Interviewer: The target is a bacterial ubiquinone biosynthesis O-methyltransferase.

Target sequence: MLDFGCGTGLLSFSLRPLVGSLVGLDTSAGMLAEFEAKLAASGFDGMRTVCGGFDSAALEPGFDLIVSSMALHHVEDTAALLAGFYRLLKPGGRIALADLDLDGGRFHEDATGVFHNGFERKALAQLITTAGFAAVEVVTATQLRKPVQGEPRDFSVFLACGRKPL

Starting binder: DEIEELERFIRQLYRRFIFFAENDDEDDDEIFQMLIVLNIVRILYANDEDFKELLEEADKLQKLIEERLRRRRRRRRR

The predicted pose of the binder on its target:
Amino acid sequence: MLDFGCGTGLLSFSLRPLVGSLVGLDTSAGMLAEFEAKLAASGFDGMRTVCGGFDSAALEPGFDLIVSSMALHHVEDTAALLAGFYRLLKPGGRIALADLDLDGGRFHEDATGVFHNGFERKALAQLITTAGFAAVEVVTATQLRKPVQGEPRDFSVFLACGRKPL
Amino acid sequence: DEIEELERFIRQLYRRFIFFAENDDEDDDEIFQMLIVLNIVRILYANDEDFKELLEEADKLQKLIEERLRRRRRRRRR
Repeated sequence: MLDFGCGTGLLSFSLRPLVGSLVGLDTSAGMLAEFEAKLAASGFDGMRTVCGGFDSAALEPGFDLIVSSMALHHVEDTAALLAGFYRLLKPGGRIALADLDLDGGRFHEDATGVFHNGFERKALAQLITTAGFAAVEVVTATQLRKPVQGEPRDFSVFLACGRKPL
Repeated sequence: DEIEELERFIRQLYRRFIFFAENDDEDDDEIFQMLIVLNIVRILYANDEDFKELLEEADKLQKLIEERLRRRRRRRRR
């Protein structure tokens, strides 16, 4: 499994018992230092990190699953990202990508590294299909309430799924 | 054995949720990731009849988490 934008590993560590091996990918060395510290304390094996982007030479194709939570909106070229995921997967491999629905509002108070304020589901599903994925589905995962400038605000989160053909 | 691993996984999530709810000391990022994980689990096992009962338990847990979050929002309205 690949965890794209793994941060400190919240998703990775939660899913580790359900997968054989895992790579956490993030551009932040500081986040990965925390991930590695948790890993050293956990006693888990079969996990490693890569500091870089989806095009890093340290990534070898052959993943069964690519997951991501709240990281897609930090990548400017969504089509290039999805093409990269397609290349990294085995035939029959799947994506499960959670991110913000487009609501016209701002989730991050600091816009540093934010290229998208969310995604329109139909347009995202089309990009996933264009990258070569089959069985494309986008569902509501949850709603997140977060204070923005001291005011509580609701943000909808989707889960987008697809499968690389055999 | 995959059924046993998924059952153990859901029970661990359920125990963590109950602990947070009883102590009223919930990390919002942890709760959010539980919801994402439960949705990924449903997608991974959706077409396997052998997992149907466990997916129903995952749905129950998700509803409990969502109801807890609604109650917390009401308490924090001032």

Designer: All structures and binding outcomes here are computed predictions, and none has been measured.

Interviewer: What does Val37→Leu do in the binder's second helix?

Designer: Val37 rests against the target's Leu15. With leucine, the design is less likely to bind, by the model, so the starting design remains our baseline. No reliable pose emerges, but the longer side chain may crowd this spot.

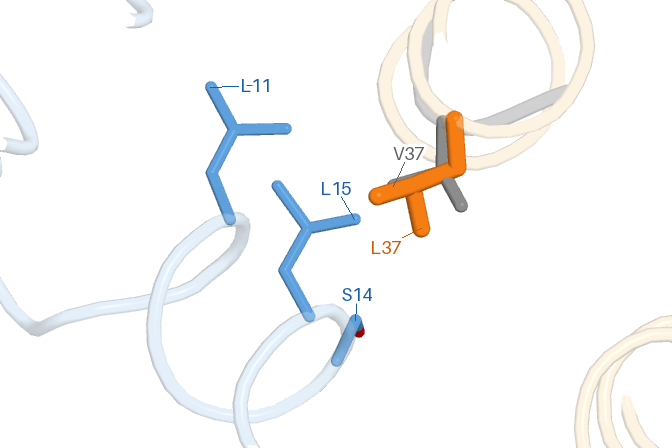
Val37→Leu beside target Leu11, Ser14 and Leu15, with the old side chain gray, the new one orange and target residues blue. The close-ups each come from a single predicted structure, whose polar contacts are dashed; only those that persist from model to model count as bonds in the text.

Interviewer: And Ile40→Thr, a turn along that helix?

Designer: Ile40 sits against target Val67, Ala96 and Leu159. The model makes this variant far less likely to bind and cannot place it with confidence. Smaller, polar threonine probably covers that hydrophobic strand surface poorly.

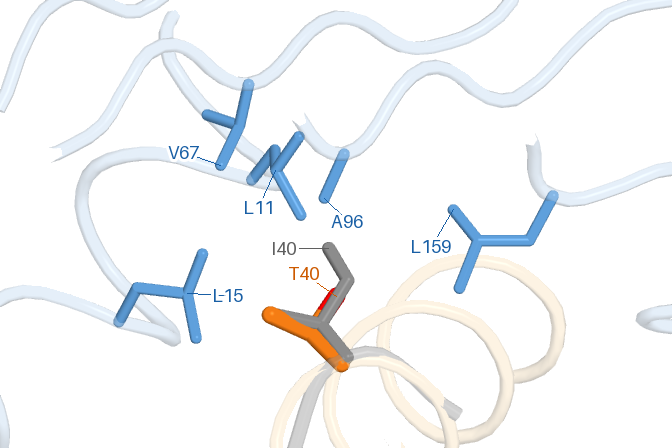
Ile40→Thr, laid onto the baseline's pose, with target Leu11, Leu15, Val67, Ala96 and Leu159.

Interviewer: What about Ile36→Met?

Designer: Ile36, also in the second helix, touches target Ala98. Predicted binding becomes less likely, and the pose is uncertain. Methionine is hydrophobic too, so isoleucine's compact, branched shape may be what matters.

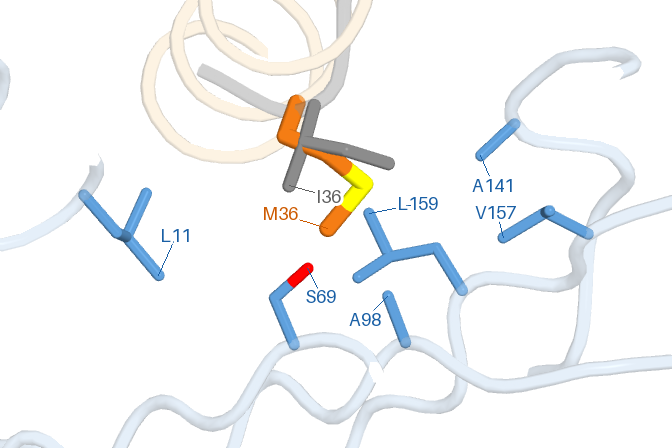
Ile36→Met among target Leu11, Ala98, Ala141 and Leu159.

Interviewer: How does Arg16→Met/Leu44→Ile fare?

Designer: Arg16, in the first helix, only grazes target Ser14. Leu44, in the second, meets target Leu65, and its backbone hydrogen-bonds to target Arg94. The pair is less likely to bind, by the model. With simultaneous edits and no dependable pose, I can't assign the loss to either.

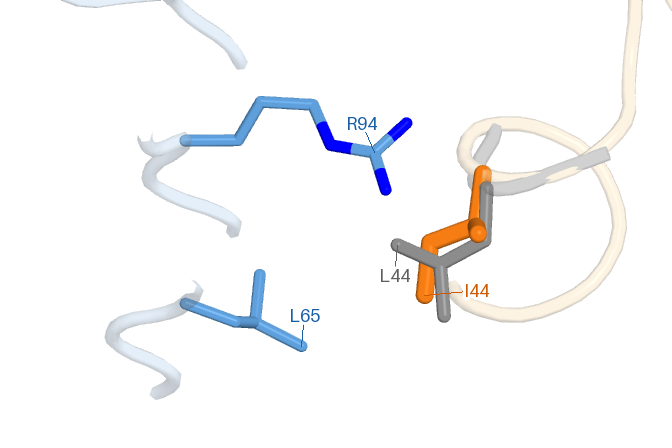
Leu44→Ile beside target Leu65 and Arg94.

Interviewer: What happens with Gln33→Leu?

Designer: Gln33 lies in the second helix against target Leu10. Binding is far less likely in the prediction, which offers no trustworthy pose. Despite its greasy neighbor, the position may need glutamine's polar amide.

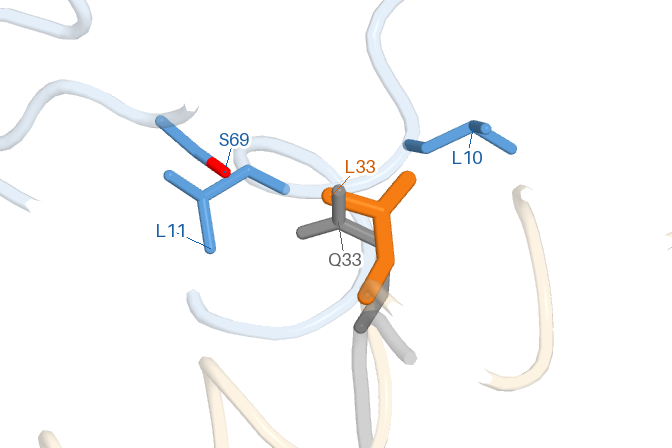
Gln33→Leu with target Leu10, Leu11 and Ser69.

Interviewer: And Leu35→Lys/Ile40→Tyr?

Designer: Leu35 contacts target Thr142, while Ile40 covers target Val67, Ala96 and Leu159. The model finds the variant less likely to bind and leaves its placement unresolved. Tyrosine could be too bulky, or lysine's charge unwelcome, but their effects can't be separated.

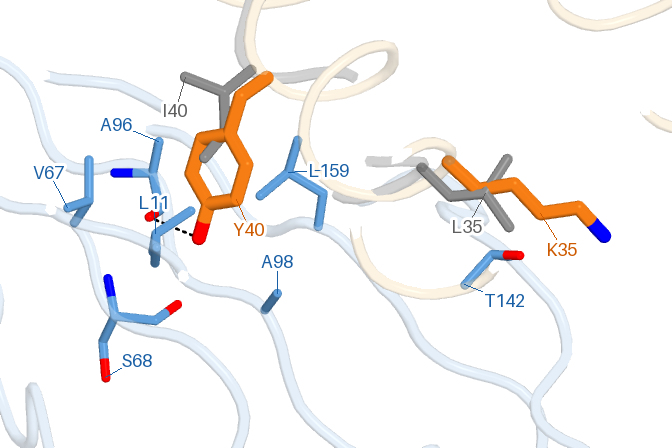
Leu35→Lys/Ile40→Tyr with target Val67, Ala96, Thr142 and Leu159.

Interviewer: In the first helix, what comes of Glu5→Arg/Phe9→Val?

Designer: Glu5 hardly reaches target Pro17 and Leu18, and Phe9 lies across both, plus target Ser14. This variant is far more likely to bind, by the model, and becomes the baseline. Arg5 and Val9 each settle against target Pro17 and Leu18. Elsewhere on the binder, Arg8 reaches target Pro17, Arg16 hydrogen-bonds to target Ser14, and Glu30 meets target Leu10. Removing the ring may let the helix sit closer while arginine adds reach, though neither edit can take the credit alone.

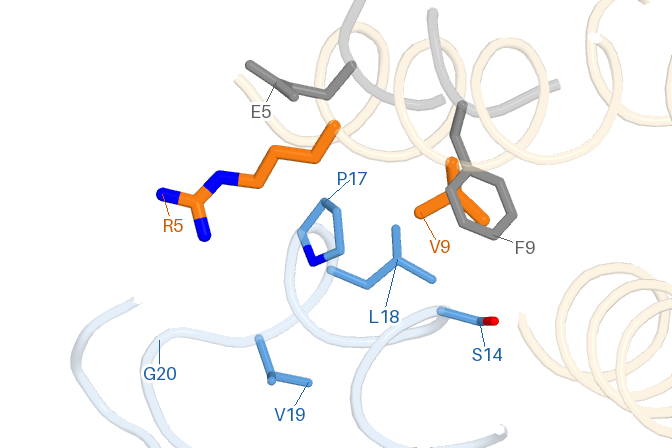
Glu5→Arg/Phe9→Val beside target Ser14, Pro17 and Leu18.

Interviewer: From there, what about Val9→Ile/Phe32→Tyr?

Designer: Val9 touches target Pro17 and Leu18, and Phe32, in the second helix, nestles among target Met70, Thr142, Leu144 and Val157. Modelled binding is far less likely. Ile9 keeps valine's partners, but Tyr32 retains only Leu144 and hydrogen-bonds to the backbone of target Arg145. Binder Tyr45 gains target Leu18 as binder Leu6 loses it, and binder Arg73 loses its salt bridge to target Asp154. The hydroxyl may draw the ring out of place, although added bulk at position 9 could also contribute.

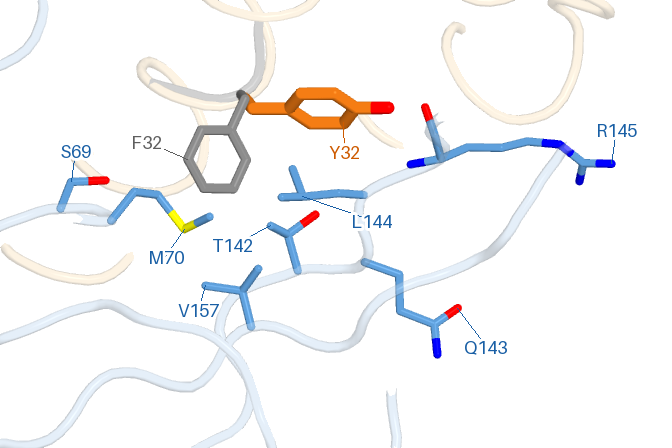
Phe32→Tyr with target Met70, Thr142, Leu144, Arg145 and Val157.

Interviewer: What does Arg73→Tyr do in the third helix?

Designer: Arg73 forms that salt bridge but also lies against the like-charged target Arg145. The variant is about as likely to bind, by the model, so the baseline stays. Tyr73 lines up along target Arg145, Lys146 and Pro147. Binder Ile40 gains target Leu15, binder Glu66 hydrogen-bonds to target Thr142, and binder Arg5 leaves target Leu18. New packing and less repulsion may offset the lost bridge.

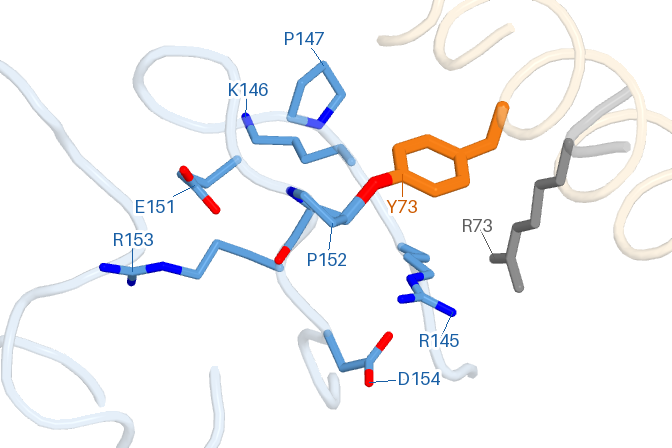
Arg73→Tyr near target Arg145, Lys146, Pro147 and Asp154.

Interviewer: And Arg5→Tyr/Leu44→Ile?

Designer: Arg5 covers target Pro17 and Leu18, while Leu44 contacts target Leu65 and Arg94. The prediction is that binding becomes far less likely, with no clear pose. Both variants containing Ile44 lose ground, perhaps because branching near the backbone fits badly there, but each carries another edit that could be responsible.

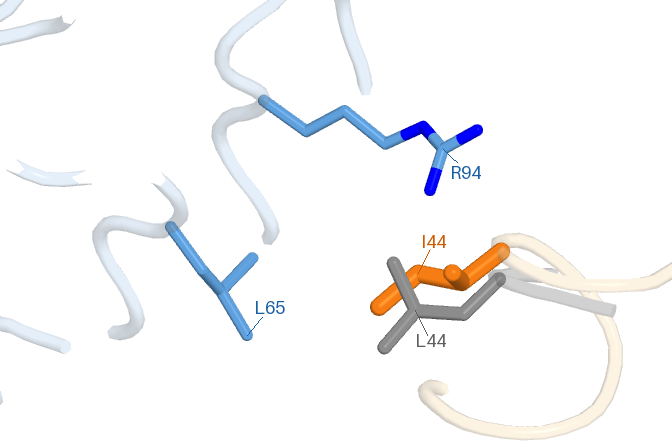
Leu44→Ile with target Leu65 and Arg94.

Interviewer: How about Asp29→Glu/Leu44→Phe?

Designer: Asp29, in the second helix, just brushes target Leu10, and Leu44 has its packing and its backbone hydrogen bond to target Arg94. The computed likelihood of binding hardly moves, and neither edit is kept. Glu29 reaches Leu10, and Phe44 touches target Leu65, Arg94 and Ala96 without the hydrogen bond. Binder Ile40 loses target Leu11 and Val67, so gains and losses may cancel.

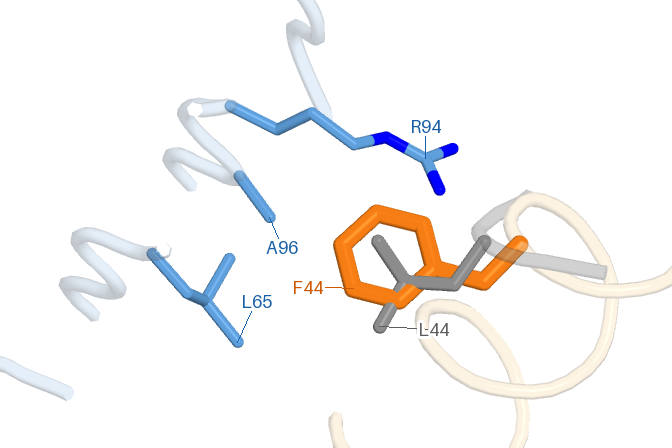
Leu44→Phe beside target Leu65, Arg94 and Ala96.

Interviewer: What about Asp29→Phe alone?

Designer: Again the aspartate is scarcely in contact with target Leu10. By the model, binding is about as likely as before, and the baseline holds. Phe29 leans on Leu10, and binder Gln33, Ile36 and Val37 gain target Leu11 as binder Ile40 loses it. Binder Arg5 and Arg8 slip off target Leu18 and Pro17, respectively. Contact seems merely to be redistributed.

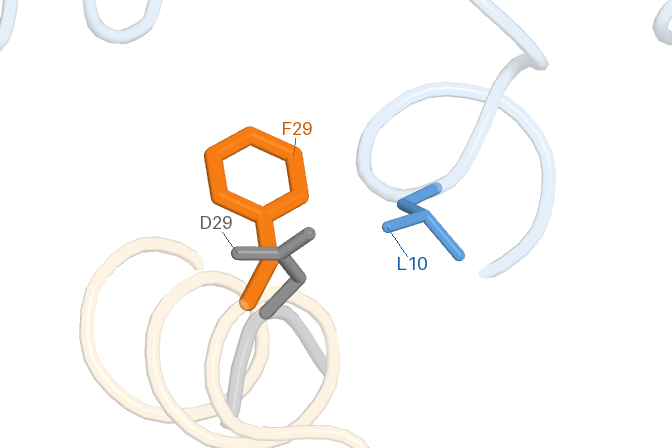
Asp29→Phe next to target Leu10.

Interviewer: And Leu69→Arg, in the third helix?

Designer: Leu69 has no lasting contact with the target. With arginine the design is more likely to bind, by the model, and this is the new baseline. Arg69 hydrogen-bonds to target Thr142 and the backbone of target Gln143, though binder Glu30 loses target Leu10. Its long side chain probably helps by reaching polar groups that leucine cannot bond with.

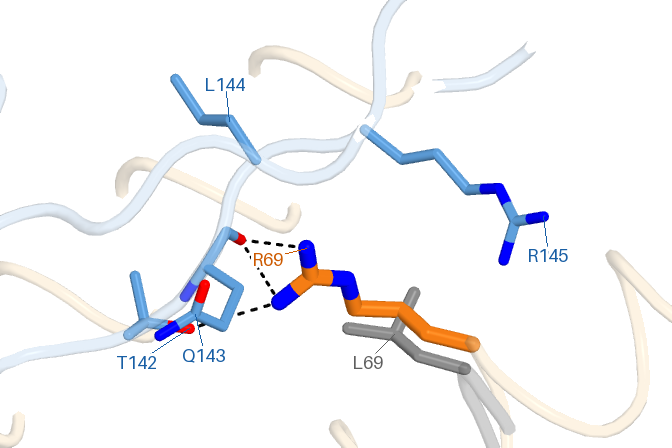
Leu69→Arg with target Thr142, Gln143, Leu144 and Arg145.

Interviewer: Back in the second helix, what does Asn39→Thr do?

Designer: Asn39 touches target Ala141 and hydrogen-bonds to its backbone. The predicted chance of binding is essentially unchanged, so asparagine stays. Thr39 lacks that bond but contacts target Ala141 and Leu159, while binder Glu30 regains target Leu10 and binder Ile43 adds target Val139. The extra packing plausibly compensates.

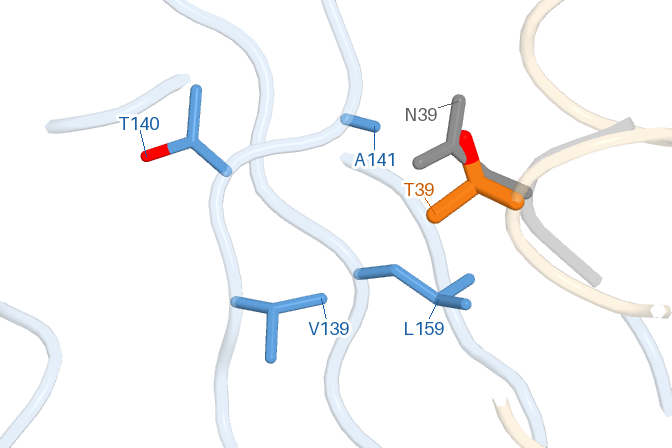
Asn39→Thr beside target Val139, Thr140, Ala141 and Leu159.

Interviewer: How does Arg73→Tyr fare with Arg69 in the binder?

Designer: Arg73 still pairs with target Asp154 and sits against target Arg145. The model finds binding about equally likely, and the edit is left out. Tyr73 touches only Arg145, and binder Glu30 recovers target Leu10. Losing an attraction and a repulsion together may again balance out.

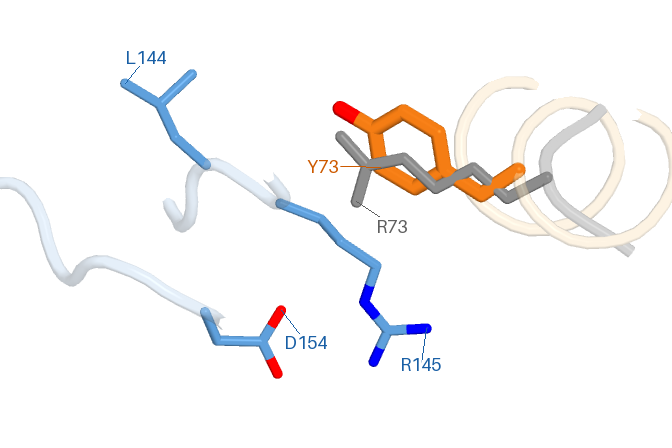
Arg73→Tyr near target Leu144, Arg145 and Asp154.

Interviewer: What about Asn39→Phe?

Designer: The edit replaces the same asparagine bonded to target Ala141. This time the variant is far less likely to bind, by the model. Phe39 contacts target Ala141 and Leu159, binder Ile40 trades target Leu159 for Leu15, and binder Arg5 shifts from target Leu18 to Pro17. Threonine gives up the hydrogen bond without apparent harm, so the likelier cause is the ring displacing Ile40.

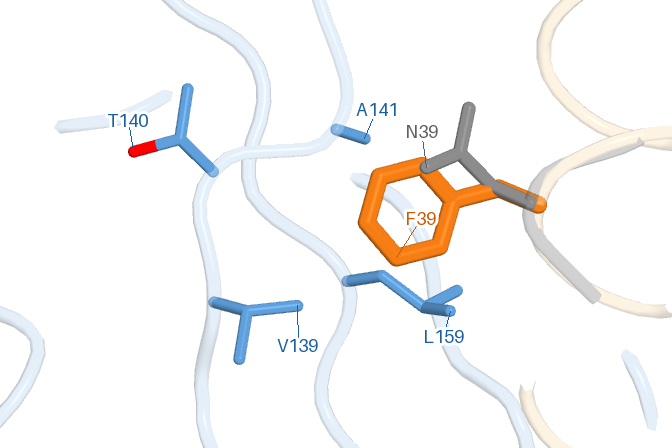
Asn39→Phe with target Val139, Thr140, Ala141 and Leu159.

Interviewer: And Val37→Ala?

Designer: In this baseline, Val37 presses on target Ser14 and Leu15. Alanine makes predicted binding more likely, and the edit is carried forward. Ala37 keeps Leu15. Binder Gln12 now hydrogen-bonds to the backbone of target Ser14 and touches target Pro17, and binder Leu13 meets Ser14, although binder Leu6 loses target Leu18. A small residue may let the first helix settle in, which also fits the loss with leucine.

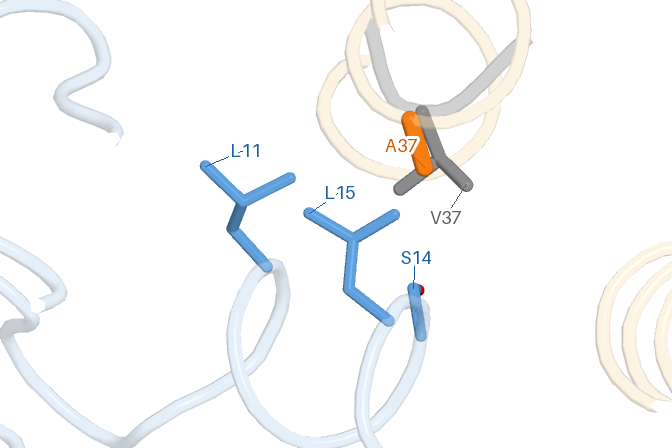
Val37→Ala beside target Leu11, Ser14 and Leu15.

Interviewer: What happens with Ile36→Phe/Ile40→Glu?

Designer: Ile36 touches target Leu11 and Ala98, and Ile40 is surrounded by target Leu11, Leu15, Val67, Ala96 and Leu159. The model judges binding far less likely and gives no reliable pose. Burying a charge there is probably costly, and the ring may crowd its neighbors, but neither effect is isolated.

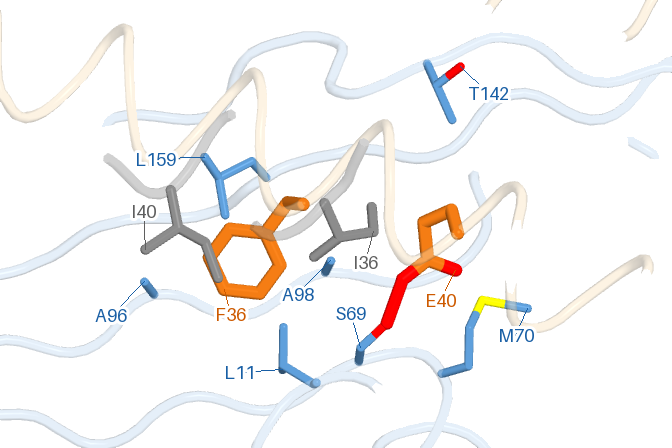
Ile36→Phe/Ile40→Glu among target Leu11, Ala96, Ala98 and Leu159.

Interviewer: Which design comes out best overall?

Designer: The one carrying Glu5→Arg/Phe9→Val/Val37→Ala/Leu69→Arg. By the model, it is far more likely to bind than the starting design, and its interface is predicted with confidence.

Final binder: DEIERLERVIRQLYRRFIFFAENDDEDDDEIFQMLIALNIVRILYANDEDFKELLEEADKLQKLIEERRRRRRRRRRR

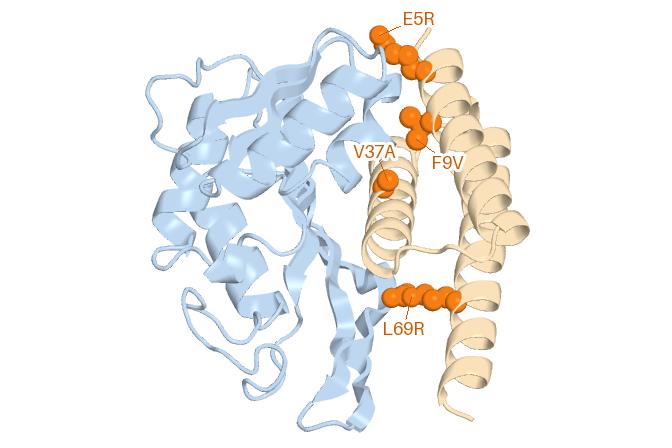
The whole final complex, with the target pale blue, the binder pale orange and side chains that differ from the start as orange spheres.

Interviewer: So what does this target want from a binder?

Designer: The predictions favor a second helix that lays Phe32, Ile36, Ile40, Ile43 and Leu44 across the target's largely hydrophobic strands. Isoleucine is preferred to methionine at binder position 36 and to threonine at 40. Position 33 favors glutamine, which hydrogen-bonds to target Ser69 in the final complex. Position 37 does best with small alanine, and 39 with modestly sized asparagine or threonine.

On either side, the predictions favor binder Arg5 and Val9 together near target Pro17 and Leu18, and a long hydrogen-bond donor, Arg69, reaching target Thr142 and Gln143. Binder positions 29 and 73 tolerate the substitutions tried. The things to avoid are extra bulk at 37 or 39, leucine at 33, and polar or charged side chains at 40. Tyr5, Ile9, Tyr32, Phe36 and Ile44 also merit caution, though each appears only alongside another edit.